# Designing a minibinder for RecR, mutant by mutant

Our target is the recombination protein RecR from the Parcubacteria group.

Here is its sequence: MYPNPIQKLVEYFMRLPGIGPRQASRFVYTLLDEDIKTIEGFADALGELARTVARCAECFRGIEKKNSNSVCDQCAGNTITAILVVEKDQDLETISKTGLWQDAYHVLGGTITLLNEKTRVTDRIRALYDRLARRTKTAEKPIEIVLATSATTEGDATALYIERVLEPFVKEKKITLTRLGRGISTGTEMEFADPQTLKNALKNRK

And here is the binder we start from: DEDRLDLRAVEAFARAAYQQKDYELLYEYHQRIRELMDRARRSGNRRKYEDLREVNELIERYAREAREEERRARQ

Modelled complex:
Amino acid sequence: MYPNPIQKLVEYFMRLPGIGPRQASRFVYTLLDEDIKTIEGFADALGELARTVARCAECFRGIEKKNSNSVCDQCAGNTITAILVVEKDQDLETISKTGLWQDAYHVLGGTITLLNEKTRVTDRIRALYDRLARRTKTAEKPIEIVLATSATTEGDATALYIERVLEPFVKEKKITLTRLGRGISTGTEMEFADPQTLKNALKNRK
Amino acid sequence: DEDRLDLRAVEAFARAAYQQKDYELLYEYHQRIRELMDRARRSGNRRKYEDLREVNELIERYAREAREEERRARQ
Repeated sequence: MYPNPIQKLVEYFMRLPGIGPRQASRFVYTLLDEDIKTIEGFADALGELARTVARCAECFRGIEKKNSNSVCDQCAGNTITAILVVEKDQDLETISKTGLWQDAYHVLGGTITLLNEKTRVTDRIRALYDRLARRTKTAEKPIEIVLATSATTEGDATALYIERVLEPFVKEKKITLTRLGRGISTGTEMEFADPQTLKNALKNRK
Repeated sequence: DEDRLDLRAVEAFARAAYQQKDYELLYEYHQRIRELMDRARRSGNRRKYEDLREVNELIERYAREAREEERRARQ
């Protein structure tokens, strides 16, 4: 068995998605072989993350904490005309780097489950509904909602579910709702799509 | 109320699985819904049983269509 500090770190790394005991152990022993300044820098970076980064209260993207603000720059006081709904931060980052989408985002934190148990995702879908209830009151035109979940069964189910939840806004002509075009292969996660594929998917949204 | 199933989610999963032609997953969902129905029947939860019965009929239709599609593909 590991010495106690090693075991504790292995357990923490195992909380990360896709990290089993073997890979977690590799991370810890790699750190052990580093000099002490590197180890201390890693610890300081983790501490700084916890103190200085938060989730936007409106769209849930990662943001730097500021004195009085709990929302990102895009959500703060801006008129929102379109929202791109993504599963996770990495999807947002991939799309943002292309420059192809310069409007607002909404980060779900994953996909729904079959029984729709109360999760981060269901809370954030409810938050999307509430966000639109507020934003459509002052909008001059219908707000465009683009569903950019993965082309997987879970992503498709999540998109279909959101369509049902937001249906009242569509019927009242307060929003338009589109799904990303079919340029992204079935089974491909958004964060791994190349820029030309993303451009085509955005152009052909319906 | 709080304990009611969100049937929109189950419908979304069934439709998504069928549209993606992931028939094995669709059959798995169908089996899970039937298990929930049996549990609701045994516990006497009639509201939940009735809700699940409606969803099961929808999934059953998709499952039958999937089996027919698979049968045709073998011919």

All the structures and binding effects that follow are predicted by computation, and none has been measured.

## 1. R8H and E11D

We begin in the binder's first helix with R8H and E11D, and predicted affinity is lower. H8 still lies against target Y161 and R164, even adding a hydrogen bond to R164. But D11 gives up the salt bridge that E11 makes with that arginine. The lost charge pair may be the cost, though we can't separate the mutations. We keep the starting design.

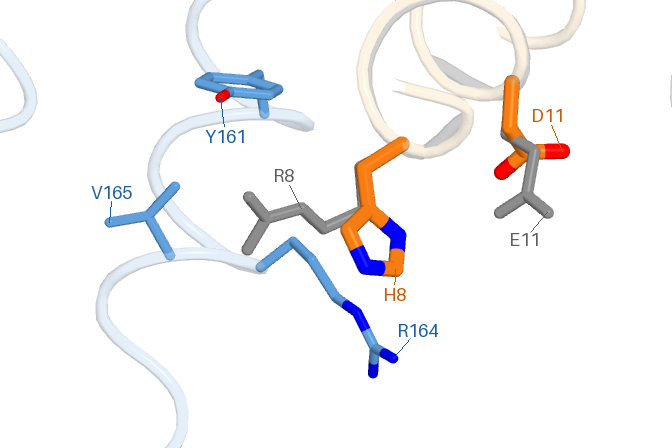
R8H and E11D, with old side chains in gray, new ones in orange, and target Y161, R164 and V165 in blue. Here and below, any dashes link polar atoms that lie close in one sampled model; a bond that most other predictions lack is treated as absent in the text.

## 2. F13M and A17N

Next come F13M and A17N, on the same helix. Computed binding goes down sharply. In the starting binder, F13 nestles among target I112, T113, L114, E154 and A157, while A17 just grazes target T153. The mutant has no reliable bound structure, so we can only guess whether the missing ring or the larger, polar asparagine matters more.

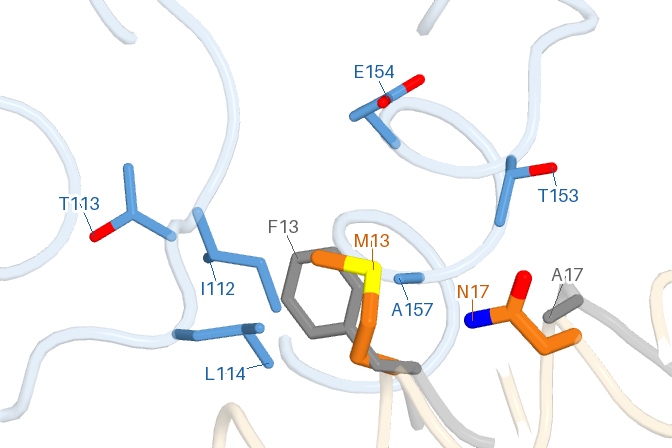
F13M and A17N with target I112, T113, L114, T153, E154 and A157.

## 3. E11D and A17F

Now pair E11D with A17F, and predicted binding is much weaker. Again the binder can't be placed with confidence. Both mutants that enlarge A17 end this way, which suggests little room beside target T153, but each carries another mutation that could be responsible.

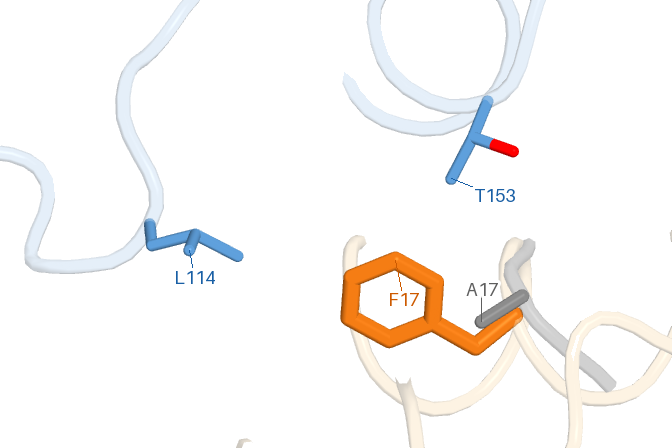
A17F beside target L114 and T153.

## 4. F13I

What about F13I alone? It is strongly disfavored by the calculation. Isoleucine keeps the contacts with target I112, T113, L114 and A157 but no longer reaches E154. Elsewhere, binder D6 stops resting against target N116, and binder Q20 loses its hydrogen bond to the target backbone at T152. Being hydrophobic is apparently not enough here: a smaller, branched side chain probably fills the space less well than a flat ring.

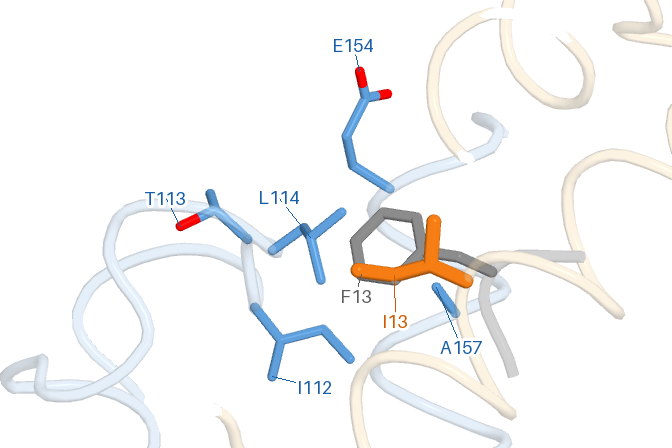
F13I among target I112, T113, L114, E154 and A157.

## 5. R8K and F13I

With R8K and F13I together, predicted affinity is far below that of the starting design. Lysine preserves the charge of binder R8, which lies along target Y161 and R164, but we get no dependable arrangement to inspect. Since F13I causes a large drop by itself, we learn little about the lysine.

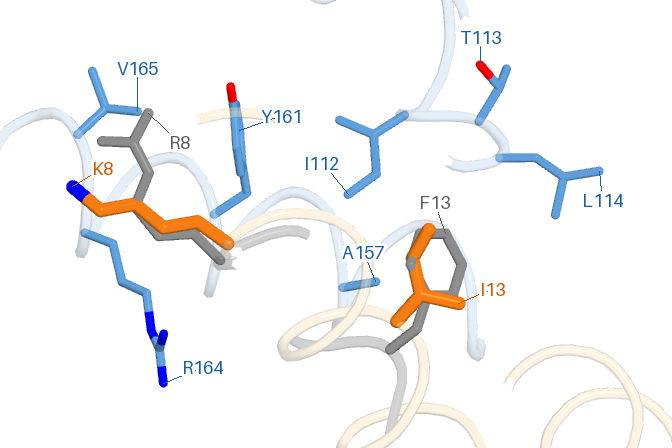
R8K and F13I with target I112, T113, L114, A157, Y161, R164 and V165.

## 6. E11D and A12V

The combination of E11D and A12V underperforms in silico. This time D11 does hold the salt bridge to target R164, so aspartate can reach it. V12 retains alanine's contacts with target A157, L160 and Y161 and adds R164. Those contacts don't explain the drop. Perhaps valine, bulkier and less comfortable in a helix, disturbs a close fit.

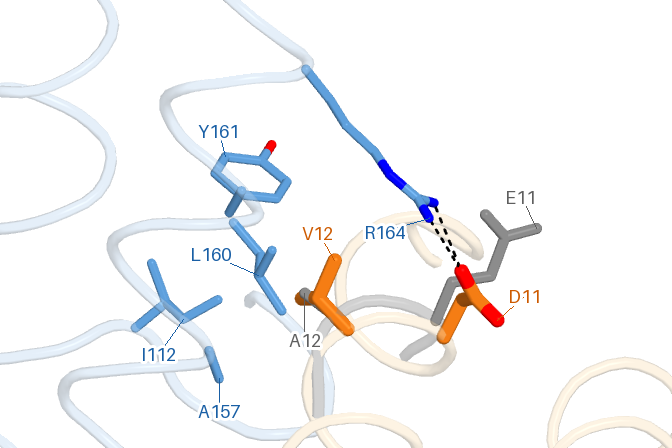
E11D and A12V with target I112, A157, L160, Y161 and R164.

## 7. F13V

Back at binder position 13, we try F13V. Predicted binding is far weaker, and no trustworthy complex emerges. Valine is smaller still than isoleucine, and the result fits the idea that spanning the target surface from I112 to E154 takes a broad side chain.

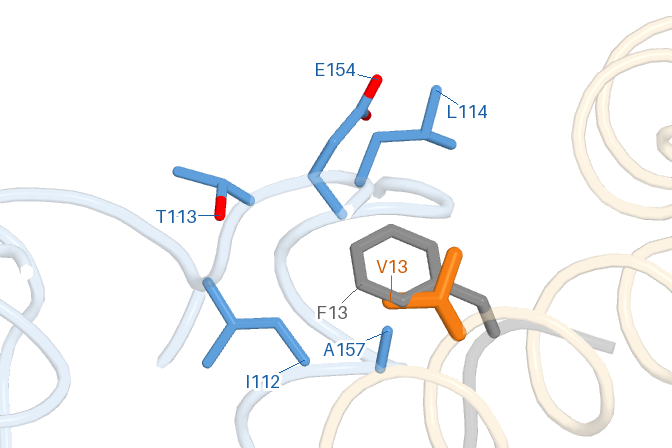
F13V among target I112, T113, L114, E154 and A157.

## 8. D6L and L25M

Now we make D6L in the binder's opening loop and L25M in its second helix. Computed binding falls a long way. D6 hydrogen-bonds to target N116 and Y161; leucine's side chain can't, and it settles against target L115 instead. M25 trades leucine's contact with target T153 for a faint brush with E154. Binder L5 picks up target Y161, while binder R32 leaves target L114. The lost hydrogen bonds are a plausible cause, though neither mutation is tested alone.

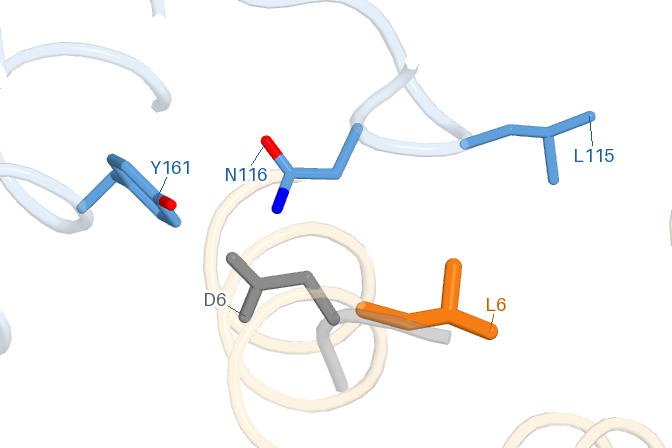
D6L near target L115, N116 and Y161.

## 9. E11Y

Take E11Y by itself, and predicted affinity is lower. Tyrosine leans against target R164 but offers no negative charge for a salt bridge. Farther away, target N116 loses its hydrogen bond from binder D6 and its contact with binder A9, and binder Q20 lets go of the target backbone at T152. A ring seems a poor substitute for the acid here.

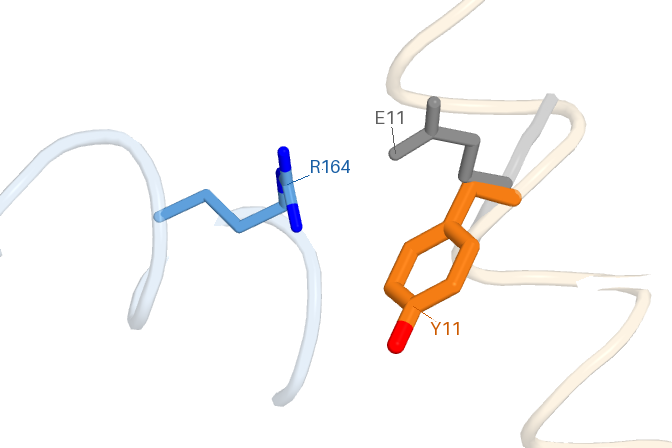
E11Y next to target R164.

## 10. A12E and A16G

The mutations A12E and A16G replace alanines in the first helix, and the calculation heavily disfavors them. Binder A12 fits against target A157, L160 and Y161, and binder A16 against target T153, D156 and A157. With no credible mutant complex, we reason from chemistry: glutamate would push a charge into a hydrophobic patch, while glycine removes a methyl group and loosens the helix. Either could hurt.

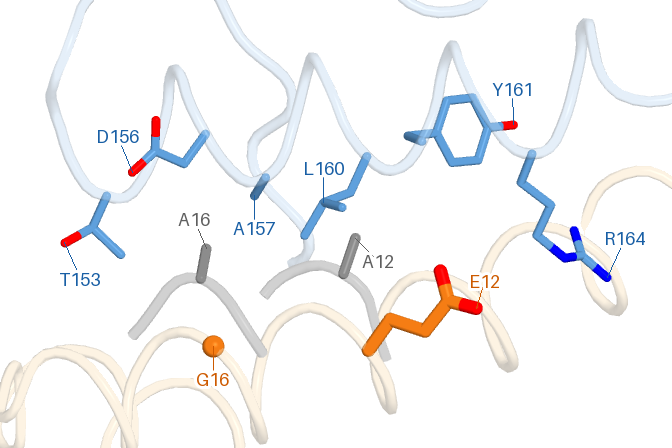
A12E and A16G with target T153, D156, A157, L160, Y161 and R164.

## 11. D6L and Y29F

Here D6L comes with Y29F, and predicted binding is much weaker. The binder's position is too uncertain to read contacts. Y29F removes only a hydroxyl from a second-helix ring that touches target L114, whereas D6L removes the group that bonds to target N116 and Y161. Suspicion falls on D6L, now shared by two large drops, but that isn't proof.

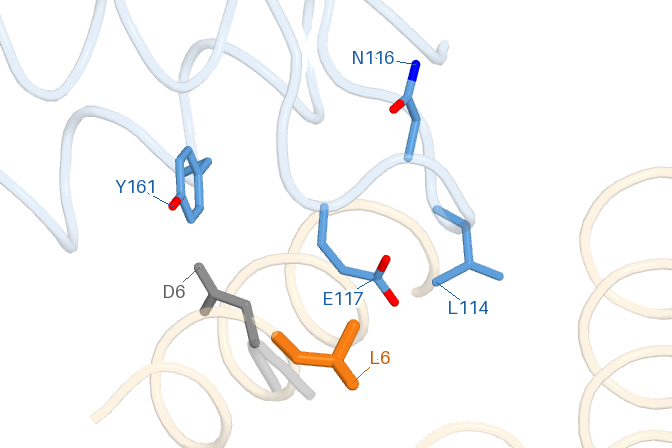
D6L with target L114, N116, E117 and Y161.

## 12. R8F

Then we have R8F, which leaves computed binding essentially unchanged. Phenylalanine lies along target Y161 and R164 just as arginine does, although binder Q20 loses its hydrogen bond to the backbone of target T152. So position 8 seems to supply contact surface more than charge. The starting sequence remains the best design so far.

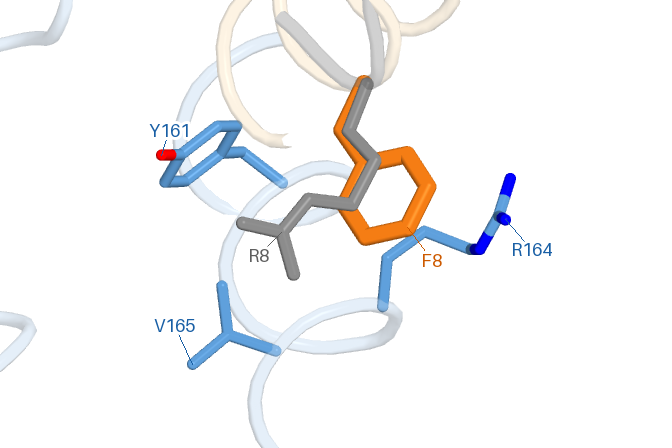
R8F beside target Y161, R164 and V165.

## 13. Q20R

At the far end of the first helix we make Q20R, and predicted affinity is higher. Glutamine hydrogen-bonds to target D156 and the backbone of T152. Arginine stays against target T152, T153 and D156, moves the backbone bond to A151, and forms a salt bridge with D156. That charge pair probably outweighs any repulsion from nearby target R182. We carry Q20R forward in the best design so far.

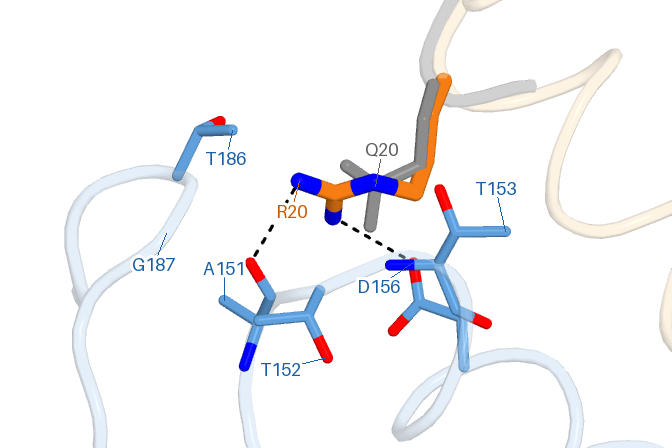
Q20R with target A151, T152, T153, D156, T186 and G187.

## 14. Y29H

On that background, Y29H makes predicted binding weaker. Histidine still touches target L114, and binder D22 gains a hydrogen bond to target T153. However, target N116 loses both the hydrogen bond from binder D6 and the contact with binder A9. The smaller, more polar ring may cover the leucine less well and let the binder shift.

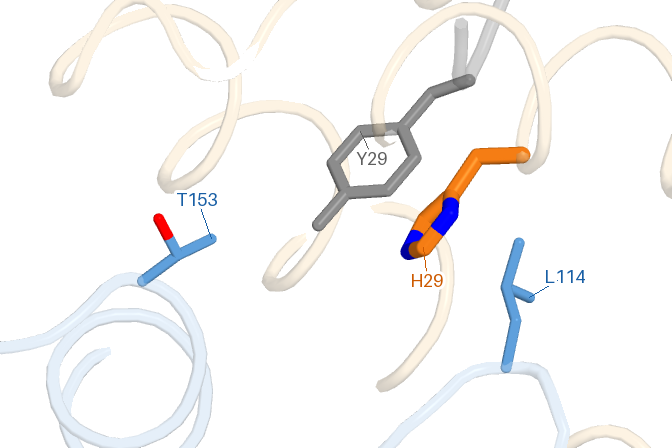
Y29H near target L114 and T153.

## 15. A9V and R20T

Next, A9V together with R20T sends computed binding steeply down. No convincing bound structure is found. Threonine can't reproduce arginine's salt bridge to target D156, and valine may crowd the spot where binder A9 meets target N116 and Y161. Both also branch close to the backbone, which helices tend to dislike, and we can't divide the blame.

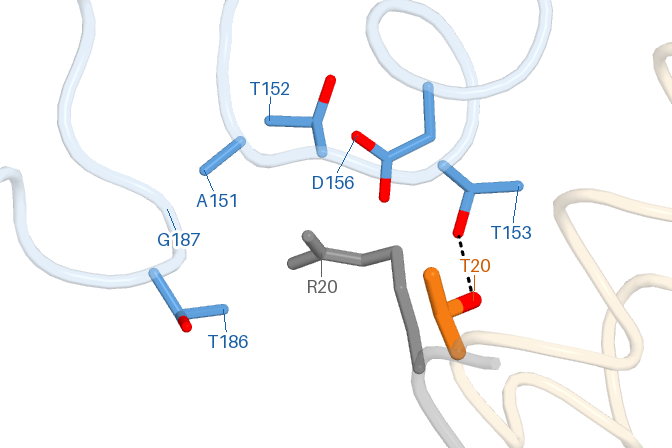
R20T with target A151, T152, T153, D156, T186 and G187.

## 16. R8L and I33R

Consider R8L in the first helix with I33R in the second. This mutant underperforms the best design so far in silico by a wide margin. L8 maintains the contacts with target Y161 and R164. Where binder I33 only skims target L115, R33 hydrogen-bonds to the backbone of target L114. Yet binder D6 no longer bonds to target N116, and binder A9 parts from it too. The new bond may come at the expense of the neighboring fit, though neither mutation is isolated.

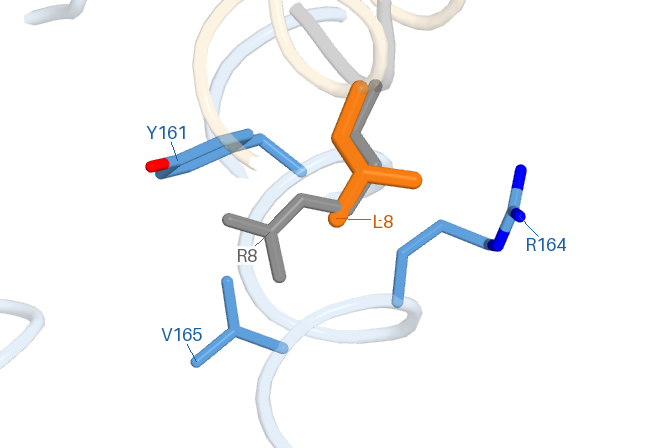
R8L beside target Y161, R164 and V165.

## 17. A9L

With A9L alone, predicted affinity is lower. Leucine keeps target Y161 but exchanges N116 for L114. Binder D6 loses its hydrogen bond to target N116 and binder R32 comes away from target L114, while binder D22 gains a bond to target T153. The larger side chain appears to displace useful neighbors.

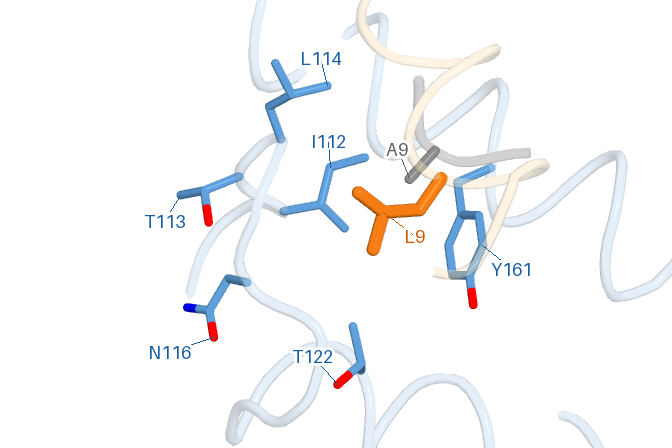
A9L among target I112, T113, L114, N116, T122 and Y161.

## 18. L5I and L25K

Now we combine L5I in the opening loop with L25K in the second helix. Predicted binding is stronger. I5 makes only glancing contact with target L115, where leucine sits more snugly. K25 preserves the contact with target T153 and adds a salt bridge to E154. Binder D22 also bonds to target T153, but we've seen that in disfavored mutants too. The salt bridge is the likeliest explanation, although the mutations are only tested together. We keep both.

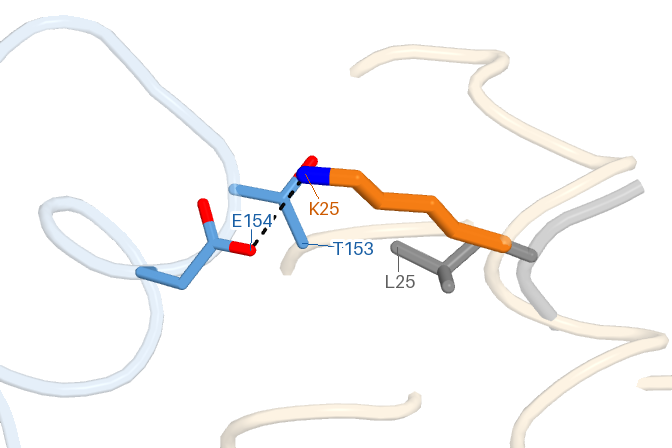
L25K beside target T153 and E154.

## What RecR asks of a binder

The best design overall carries L5I, Q20R and L25K. Its predicted binding is much stronger than that of the starting design, and its interface is modelled with confidence.

Here is the final sequence: DEDRIDLRAVEAFARAAYQRKDYEKLYEYHQRIRELMDRARRSGNRRKYEDLREVNELIERYAREAREEERRARQ

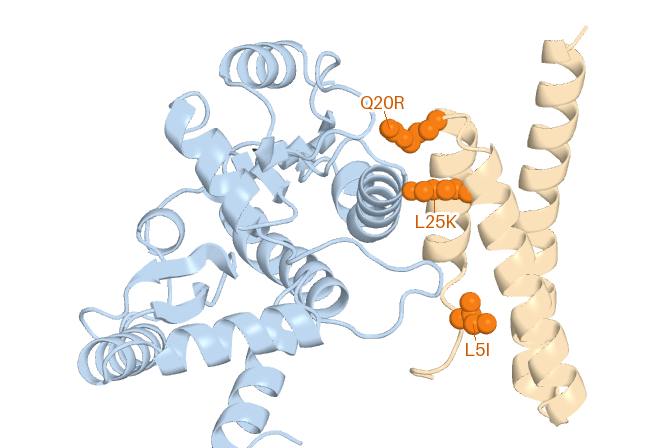
The final complex, with the target in pale blue, the binder in pale orange, and the side chains changed by L5I, Q20R and L25K as orange spheres.

So what do the predictions favor? At the center, they favor phenylalanine at binder position 13, reaching across target I112, T113, L114, E154 and A157. Around it, they favor keeping the small alanines at binder positions 9, 12, 16 and 17, though only position 9 is tested alone. On the second helix, tyrosine at 29 is preferred to histidine against target L114.

Toward the edges, they favor complementary polar groups: binder D6 hydrogen-bonding to target N116 and Y161, and binder E11 pairing with target R164. Both predicted gains include a long, positive side chain facing a target acid, binder R20 at D156 and binder K25 at E154. Binder position 8 accepts either arginine or phenylalanine.

As for what to avoid, the predictions argue against shrinking binder F13, crowding the alanines around it, or replacing the acids at 6 and 11 with uncharged, largely hydrophobic side chains. And watch target N116: every mutant seen to lose a contact there has weaker predicted binding, whatever it gains elsewhere.